Substitutions in an antibody Fv against a bacterial DUF2513 protein

The target is a bacterial protein containing a DUF2513 domain.

Target sequence: MQRDMDLCRKILQVIEGGNDRPHTIGVTDLGEDEAFNVTQETLNYHVKLLIQADLVNSSGTLVRGIPVVRGLTWKGHDFVESSRNQGLWEKAKQTVKEKTGGLTLELLSAALASVAKKALGIDD

Starting Fv: VH: QVQLQQSGPELVRPGVSVKISCKGSGYTFTDHYMHWVKQSHAESLEWIGVINPGDGTINYNQKFKDKATMTVDISSSTAYLELARLTSEDSAIYYCARGLGKTHIARYWGQGTLVTVSS VL: DIVMTQTPKFLLVSAGDKVTITCKASQSVNRQLTWYQQKPGQSPKLLIYYAPVRLTGVPDRFTGSGYGTDFTFTISTVQAEDLAVYFCQQIYDFPLTFGGGTKVEIK

Backbone model:
Amino acid sequence: MQRDMDLCRKILQVIEGGNDRPHTIGVTDLGEDEAFNVTQETLNYHVKLLIQADLVNSSGTLVRGIPVVRGLTWKGHDFVESSRNQGLWEKAKQTVKEKTGGLTLELLSAALASVAKKALGIDD
Amino acid sequence: QVQLQQSGPELVRPGVSVKISCKGSGYTFTDHYMHWVKQSHAESLEWIGVINPGDGTINYNQKFKDKATMTVDISSSTAYLELARLTSEDSAIYYCARGLGKTHIARYWGQGTLVTVSS
Amino acid sequence: DIVMTQTPKFLLVSAGDKVTITCKASQSVNRQLTWYQQKPGQSPKLLIYYAPVRLTGVPDRFTGSGYGTDFTFTISTVQAEDLAVYFCQQIYDFPLTFGGGTKVEIK
């Protein structure tokens, strides 16, 4: 199963939106409502990856084999904020793909930081 | 595919009660919130309340607490809205709406039930 | 109750114009803000939730933004089929109140 960085970004945005009034176990239920346009298995896979990447807090409790999501980590908030602009997101993805041939959350985070520094007139 | 099918239009005299049905299909009825919404005219949506068919919890908008009663029949996957002692102010389109996942975001809407209260 | 003040109430625009609709909450609703479209004779349709999150299948010309009390909905290049009433709704606290709606008409 391939990692989908656009899906990762959307999942993080959904977790951010729900964090203030936590109906938090609903992230994986959203798959059947066409919110993410992916299979439940694909959605669960990406939620687990985001927990492993320390972007999403988990209680360690499982509901139907799926970790309970408690919100974003500090890194998760920084990632969502840095990726919020669609144009910068697309530039960061394009840059990482062109230079490395692949996309990872670490490379995208670095690319987004570099793009932000350039926009502010700060050297790489 | 998720569908919410509402009962047909009601034309009634003042003082009568009506009961509107909303049958859910294509999903597990007890896993999602059901909302009811009143539309008095094109630019007026009012939230009536929400029922959780899974545990029976109910939250009413206080404005409608003495007017509206929400119930469910789990065996038929049907939600009901009963409107008591109708007046002309109750003439509206009434919608049921199902939440997105376990949230209160209204993802799926019934076709609406027109209630007309004539003098 | 959280009061949602939606402006403007009415817009008459030409195809290709930018439409901007604002919702202001009487207290913070964080990102718990939803946008619906209701075309003539139809039920409301979910477009955007949690302030900026577009439901799958909703065209890119529809965008939302905001946090706290001030929220904006934009149609970047309005099309004839976008003739509708648009509503915001907060889902932060009961009762889950709607804005007063904005009727968008196309010349």

The site combines a helical stretch from Lys10 to Gly18, nearby helical residues including Asp29, Leu30 and Arg84, and the loops Asp20–Gly26 and Asp33–Asn37. Much of it is acidic. Binder residues carry the prefix H: (heavy chain) or L: (light chain), target residues have none, and numbering runs sequentially along each chain.

All structures and binding effects here are inferred by computation, not observed. Each mutant is built on and compared with the baseline, the best design up to that point.

1. Introduced into the starting design, H:His104 to Asn and L:Gln32 to Lys produce a predicted loss in binding. In CDR-H3, H:His104 has no steady contact, while L:Gln32 in CDR-L1 hydrogen-bonds to the Gly17 backbone. The mutant cannot be placed reliably on the target, leaving the cause open. The baseline stands.

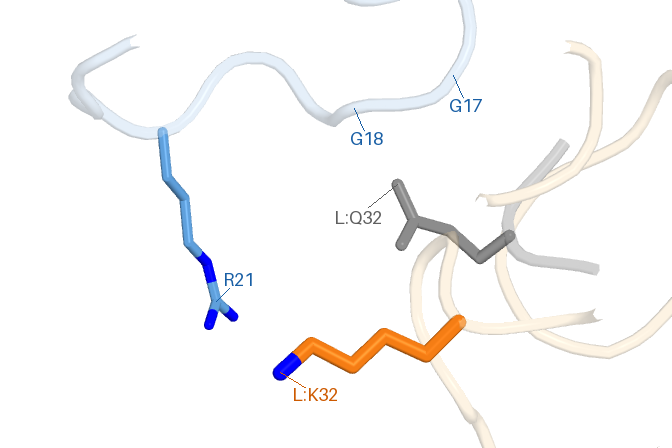
L:Gln32 to Lys near Gly17, Gly18 and Arg21, with the old side chain gray, the new one orange and target residues blue. Dashes in these pictures mark polar contacts in a single prediction; the discussion ignores those that don't recur across predictions.

2. L:Arg31 to Tyr with L:Arg54 to Glu leaves predicted binding about as it is. L:Arg31 forms a salt bridge with Glu16 but sits near the like-charged Arg84. Tyrosine instead hydrogen-bonds to Glu16 and lies against it and Gly17, plausibly an even trade. L:54 binds Lys10 through its backbone, and that bond survives the charge reversal. Neither substitution is kept.

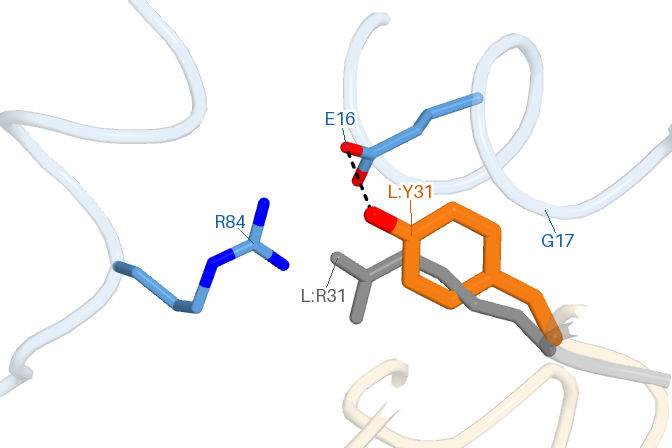
L:Arg31 to Tyr beside Glu16, Gly17 and Arg84.

3. Think of L:Tyr50 to Phe plus L:Tyr92 to Trp as a large predicted downgrade. In the baseline, L:Tyr50 covers Val14, Gly17 and Gly18, and L:Tyr92 makes a backbone hydrogen bond to Arg21. No dependable pose emerges. The lost hydroxyls or the bulkier indole could be responsible, and both substitutions are dropped.

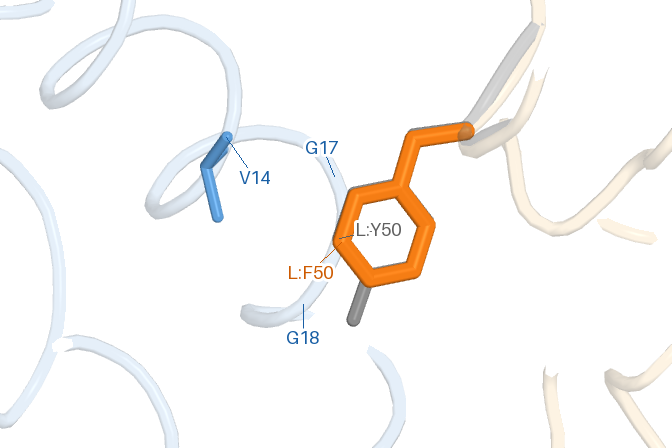
L:Tyr50 to Phe, overlaid on the baseline pose, with Val14, Gly17 and Gly18.

4. The L:Pro52 to Glu mutant is predicted to bind better than the baseline. Proline at this CDR-L2 position makes no lasting contact, whereas glutamate rests against Arg84 and forms a salt bridge with it. This pairing apparently outweighs the nearby negative charge of Glu16. L:Asn30 also gains a hydrogen bond to the Asp20 backbone. This becomes the baseline.

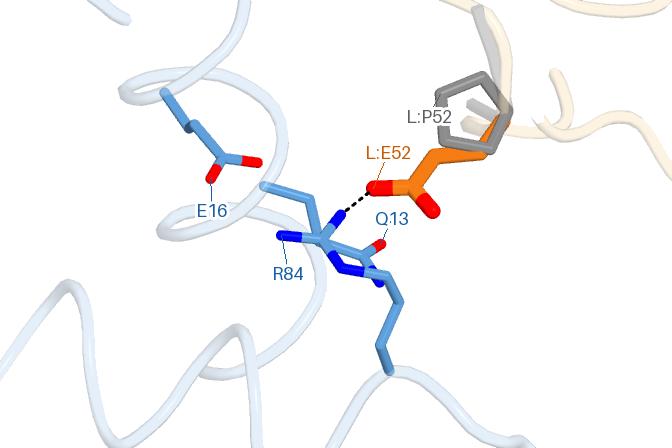
L:Pro52 to Glu among Gln13, Glu16 and Arg84.

5. Introduced together, H:Leu100 to Met and L:Arg54 to Phe produce a large loss in computed binding. H:Leu100 nestles against Leu30 and Ala35, and L:Arg54 supplies the backbone bond to Lys10. A more flexible chain at the first position or an exposed ring at the second might fit poorly, but the mutant's pose is too uncertain to tell. Neither is retained.

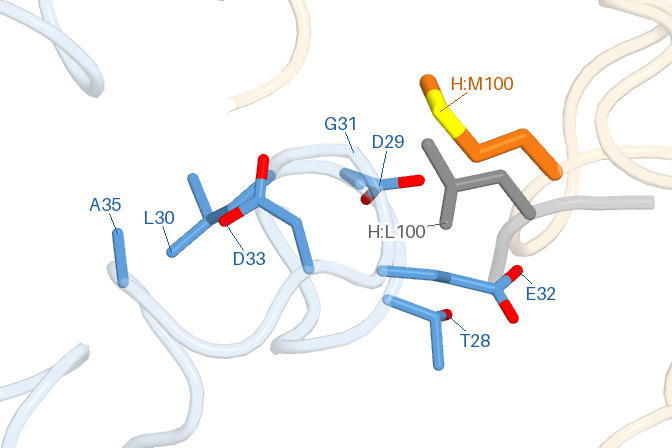
H:Leu100 to Met near Asp29, Leu30, Asp33 and Ala35.

6. H:Gly101 to Arg with L:Asn30 to Gly sharply weakens predicted binding, and the model settles on no pose. H:Gly101 grazes Asp29, Leu30 and Asp33, where arginine suits the charge but may lack room. Glycine at L:30 removes a side chain that engages Asp20. The baseline is unchanged.

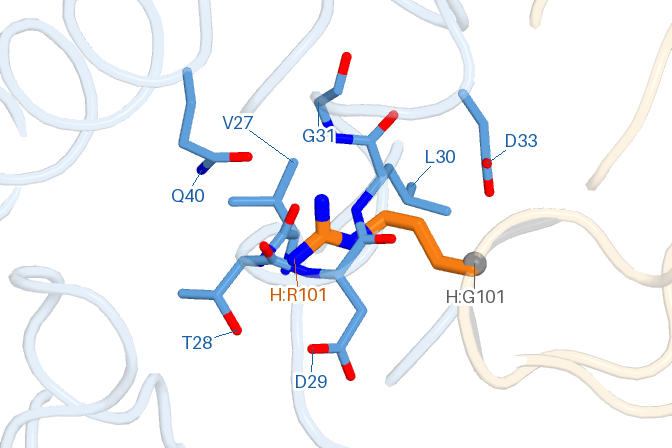
H:Gly101 to Arg, overlaid on the baseline pose, with Asp29, Leu30 and Asp33.

7. H:Leu100 to Ile alone amounts to a large downgrade in modelled binding. Leucine's fit against Leu30 and Ala35 gives way to an unresolved pose. Isoleucine branches closer to the backbone, which may not suit the loop as it sits in this baseline. The substitution is set aside.

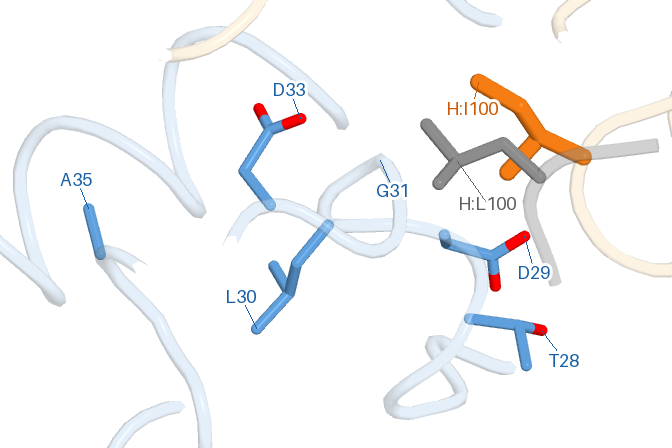
H:Leu100 to Ile near Asp29, Leu30 and Ala35.

8. The mutant with L:Asn30 to His and L:Arg31 to Tyr is predicted to bind far worse and has no reliable placement. The original pair holds Asp20 by hydrogen bonds and Glu16 by a salt bridge. Tyrosine is tolerated in mutant 2, so suspicion falls on histidine or the combination, though L:Glu52 is now present too. Both are discarded.

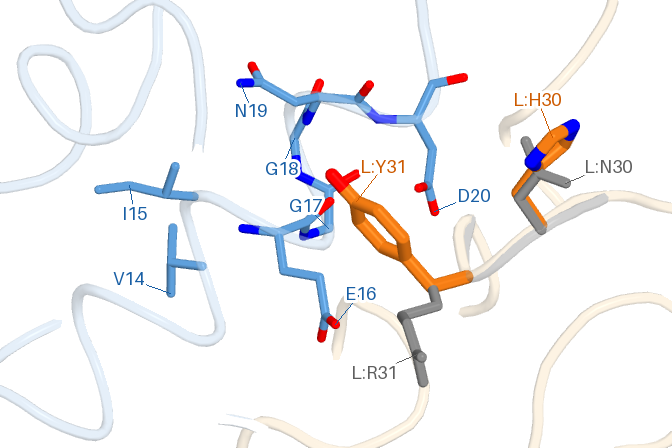
L:Asn30 to His and L:Arg31 to Tyr, overlaid on the baseline pose, near Glu16, Gly17 and Asp20.

9. Introduced into the baseline, H:Lys102 to Tyr and L:Leu55 to Pro produce a steep predicted loss, with no clear binding mode. H:Lys102 leans on Asp29, and L:Leu55 only brushes Lys10 and Ala35. Removing a positive charge beside an acid could hurt, as could constraining CDR-L2 with proline. Neither carries forward.

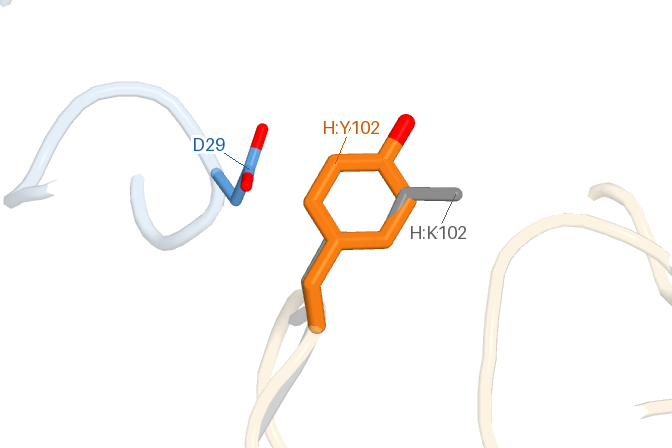
H:Lys102 to Tyr, overlaid on the baseline pose, beside Asp29.

10. L:Tyr50 to Thr on its own greatly weakens computed binding, leaving the pose undetermined. Glycines expose a flat patch of helix that a ring can lie on, and threonine is probably too short to replace tyrosine's cover of Val14, Gly17 and Gly18. This baseline keeps its tyrosine.

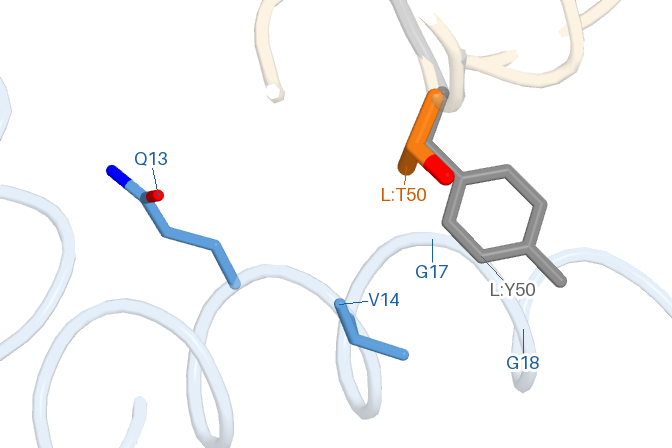
L:Tyr50 to Thr, overlaid on the baseline pose, with Val14, Gly17 and Gly18.

11. Think of H:Leu100 to Ile, L:Gln32 to Lys and L:Tyr49 to Leu together as a predicted upgrade. H:Ile100 meets Asp29 instead of Leu30 and Ala35. L:Lys32 keeps the Gly17 backbone bond but loses glutamine's packing against Asp20 and Arg21, and framework residue L:Leu49 largely withdraws from Val14. L:Arg31 shifts its packing from Glu16 to Arg84, while L:Asn30 loosens its hold on Asp20.

These contacts do not explain the gain. Two of the substitutions appear in losing mutants (1 and 7), so context evidently matters. All three enter the baseline.

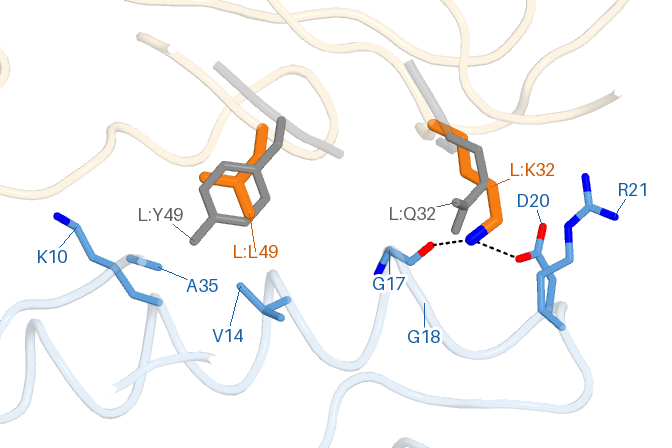
L:Gln32 to Lys and L:Tyr49 to Leu near Val14, Gly17, Asp20 and Arg21.

12. The mutant combining H:Ile100 to Arg, H:Gly101 to Ser and H:Ala106 to Asn is judged worse in predicted binding. Arginine keeps the Asp29 contact, reaches Asp33 and forms a salt bridge with Glu34. H:Ser101 loses glycine's faint contact with Asp29, and H:106 makes no steady contact either way. The pose shifts, perhaps costing more than the salt bridge returns. The baseline stands.

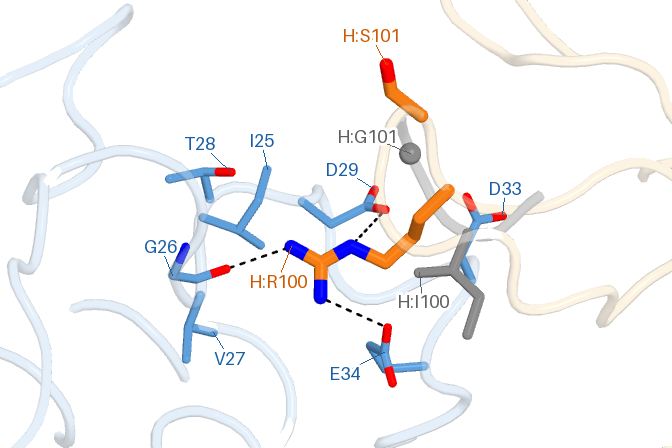
H:Ile100 to Arg and H:Gly101 to Ser near Asp29, Asp33 and Glu34.

13. Introduced into the baseline, H:Gly99 to Ala and L:Thr56 to Ala produce a predicted gain. H:99 has no steady contact before or after. L:Ala56 retains the backbone-to-backbone bond with Ala35 and the packing against Phe36, giving up threonine's other hydrogen bonds and its Asn37 contact. Alanine might stiffen CDR-H3, but the contacts leave the gain unexplained. Both are kept.

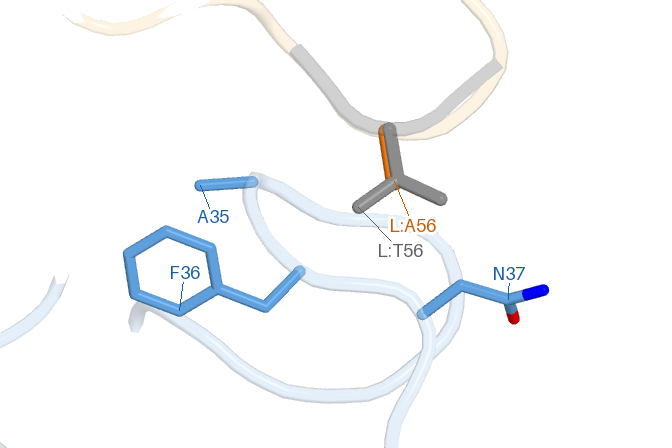
L:Thr56 to Ala beside Ala35, Phe36 and Asn37.

14. L:Tyr50 to Thr with L:Asp93 to Ser strengthens modelled binding. L:Thr50 touches only Gly17, and L:Ser93 just reaches His23, where aspartate has no steady contact. In CDR-H3, H:Ile100 gains Glu34, H:Ile105 gains Ile25 and H:Arg107 bonds to the Asp33 backbone, while H:Tyr108 stops packing against Asp33.

Unlike in mutant 10, the ring is dispensable. The intervening substitutions may allow a different seating, or removing a negative charge near an acidic site may help. Both join the baseline.

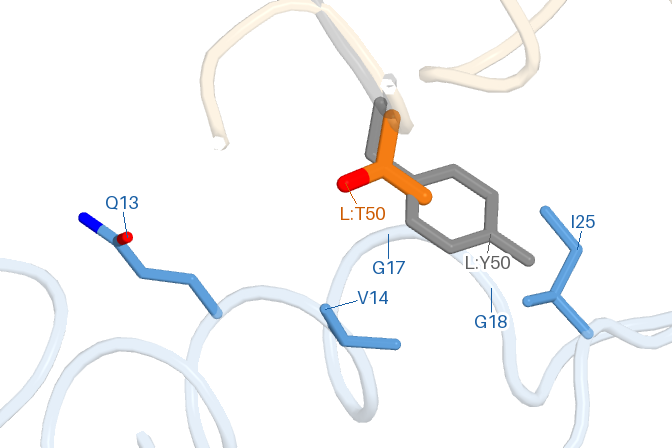
L:Tyr50 to Thr near Val14, Gly17, Gly18 and Ile25.

15. Reverting L:Glu52 to Pro and L:Ala56 to Thr is a large predicted downgrade, and no trustworthy pose remains. Proline cannot replace glutamate's salt bridge to Arg84 or, probably, its packing against Gln13. Mutant 4 makes this the likelier cause, although threonine beside Ala35 and Phe36 may contribute. The baseline holds.

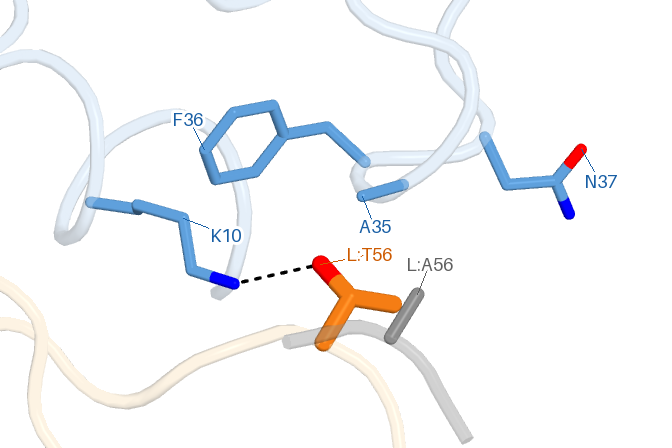
L:Ala56 to Thr beside Ala35, Phe36 and Asn37.

16. The L:Phe94 to Asp mutant is judged about equivalent in computed binding. The CDR-L3 ring rests on His23, whereas aspartate scarcely reaches it, suggesting that this contact contributes little. Phenylalanine stays.

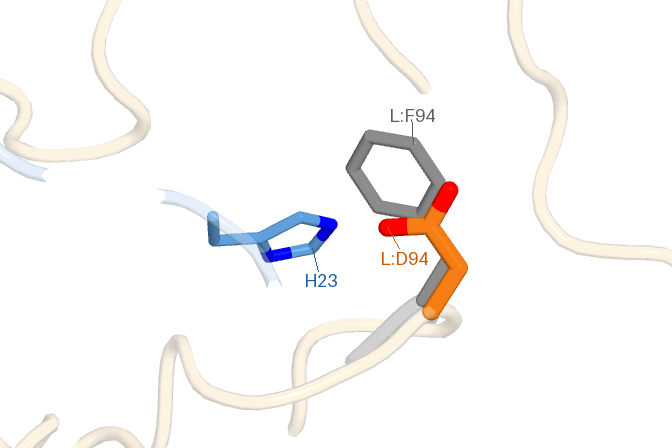
L:Phe94 to Asp beside His23.

The best design overall is mutant 14, predicted to bind far better than the start through a confidently modelled interface. It carries H:Ala99, H:Ile100, L:Lys32, L:Leu49, L:Thr50, L:Glu52, L:Ala56 and L:Ser93.

Final Fv: VH: QVQLQQSGPELVRPGVSVKISCKGSGYTFTDHYMHWVKQSHAESLEWIGVINPGDGTINYNQKFKDKATMTVDISSSTAYLELARLTSEDSAIYYCARAIGKTHIARYWGQGTLVTVSS VL: DIVMTQTPKFLLVSAGDKVTITCKASQSVNRKLTWYQQKPGQSPKLLILTAEVRLAGVPDRFTGSGYGTDFTFTISTVQAEDLAVYFCQQIYSFPLTFGGGTKVEIK

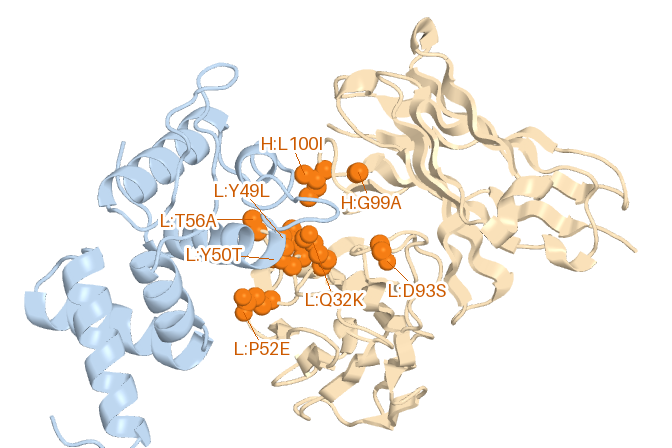
The final complex, with the target pale blue, the binder pale orange and side chains that differ from the start as orange spheres.

The predictions favor charge matched locally. The clearest case is an acid at L:52 facing Arg84, the only gain traced to a single substitution. In the final model, basic residues meet the target's acids: L:Arg31 pairs with Glu16, L:Lys32 with Asp20 and H:Arg98 with Glu34. L:Asn30 adds a hydrogen bond to Asp20.

They also favor backbone hydrogen bonds, from L:54 to Lys10, L:56 to Ala35, L:91 and L:92 to His23, and L:Lys32, H:Arg107 and H:Tyr108 to the target's loops. Nonpolar packing comes from aliphatic side chains: L:Val53 against the Lys10–Val14 helix, H:Ile100 beside Leu30 and H:Ile105 on Ile25. Small residues suffice at L:50 and L:56 in the final context, and L:94 is tolerant.

The predictions argue against proline at L:52 and, less firmly because those substitutions come with others, against replacing L:Asn30 or adding arginine at H:100 or H:101. Substitutions should not be judged out of context, since H:Ile100 and L:Thr50 each fare badly alone yet both belong to the best design.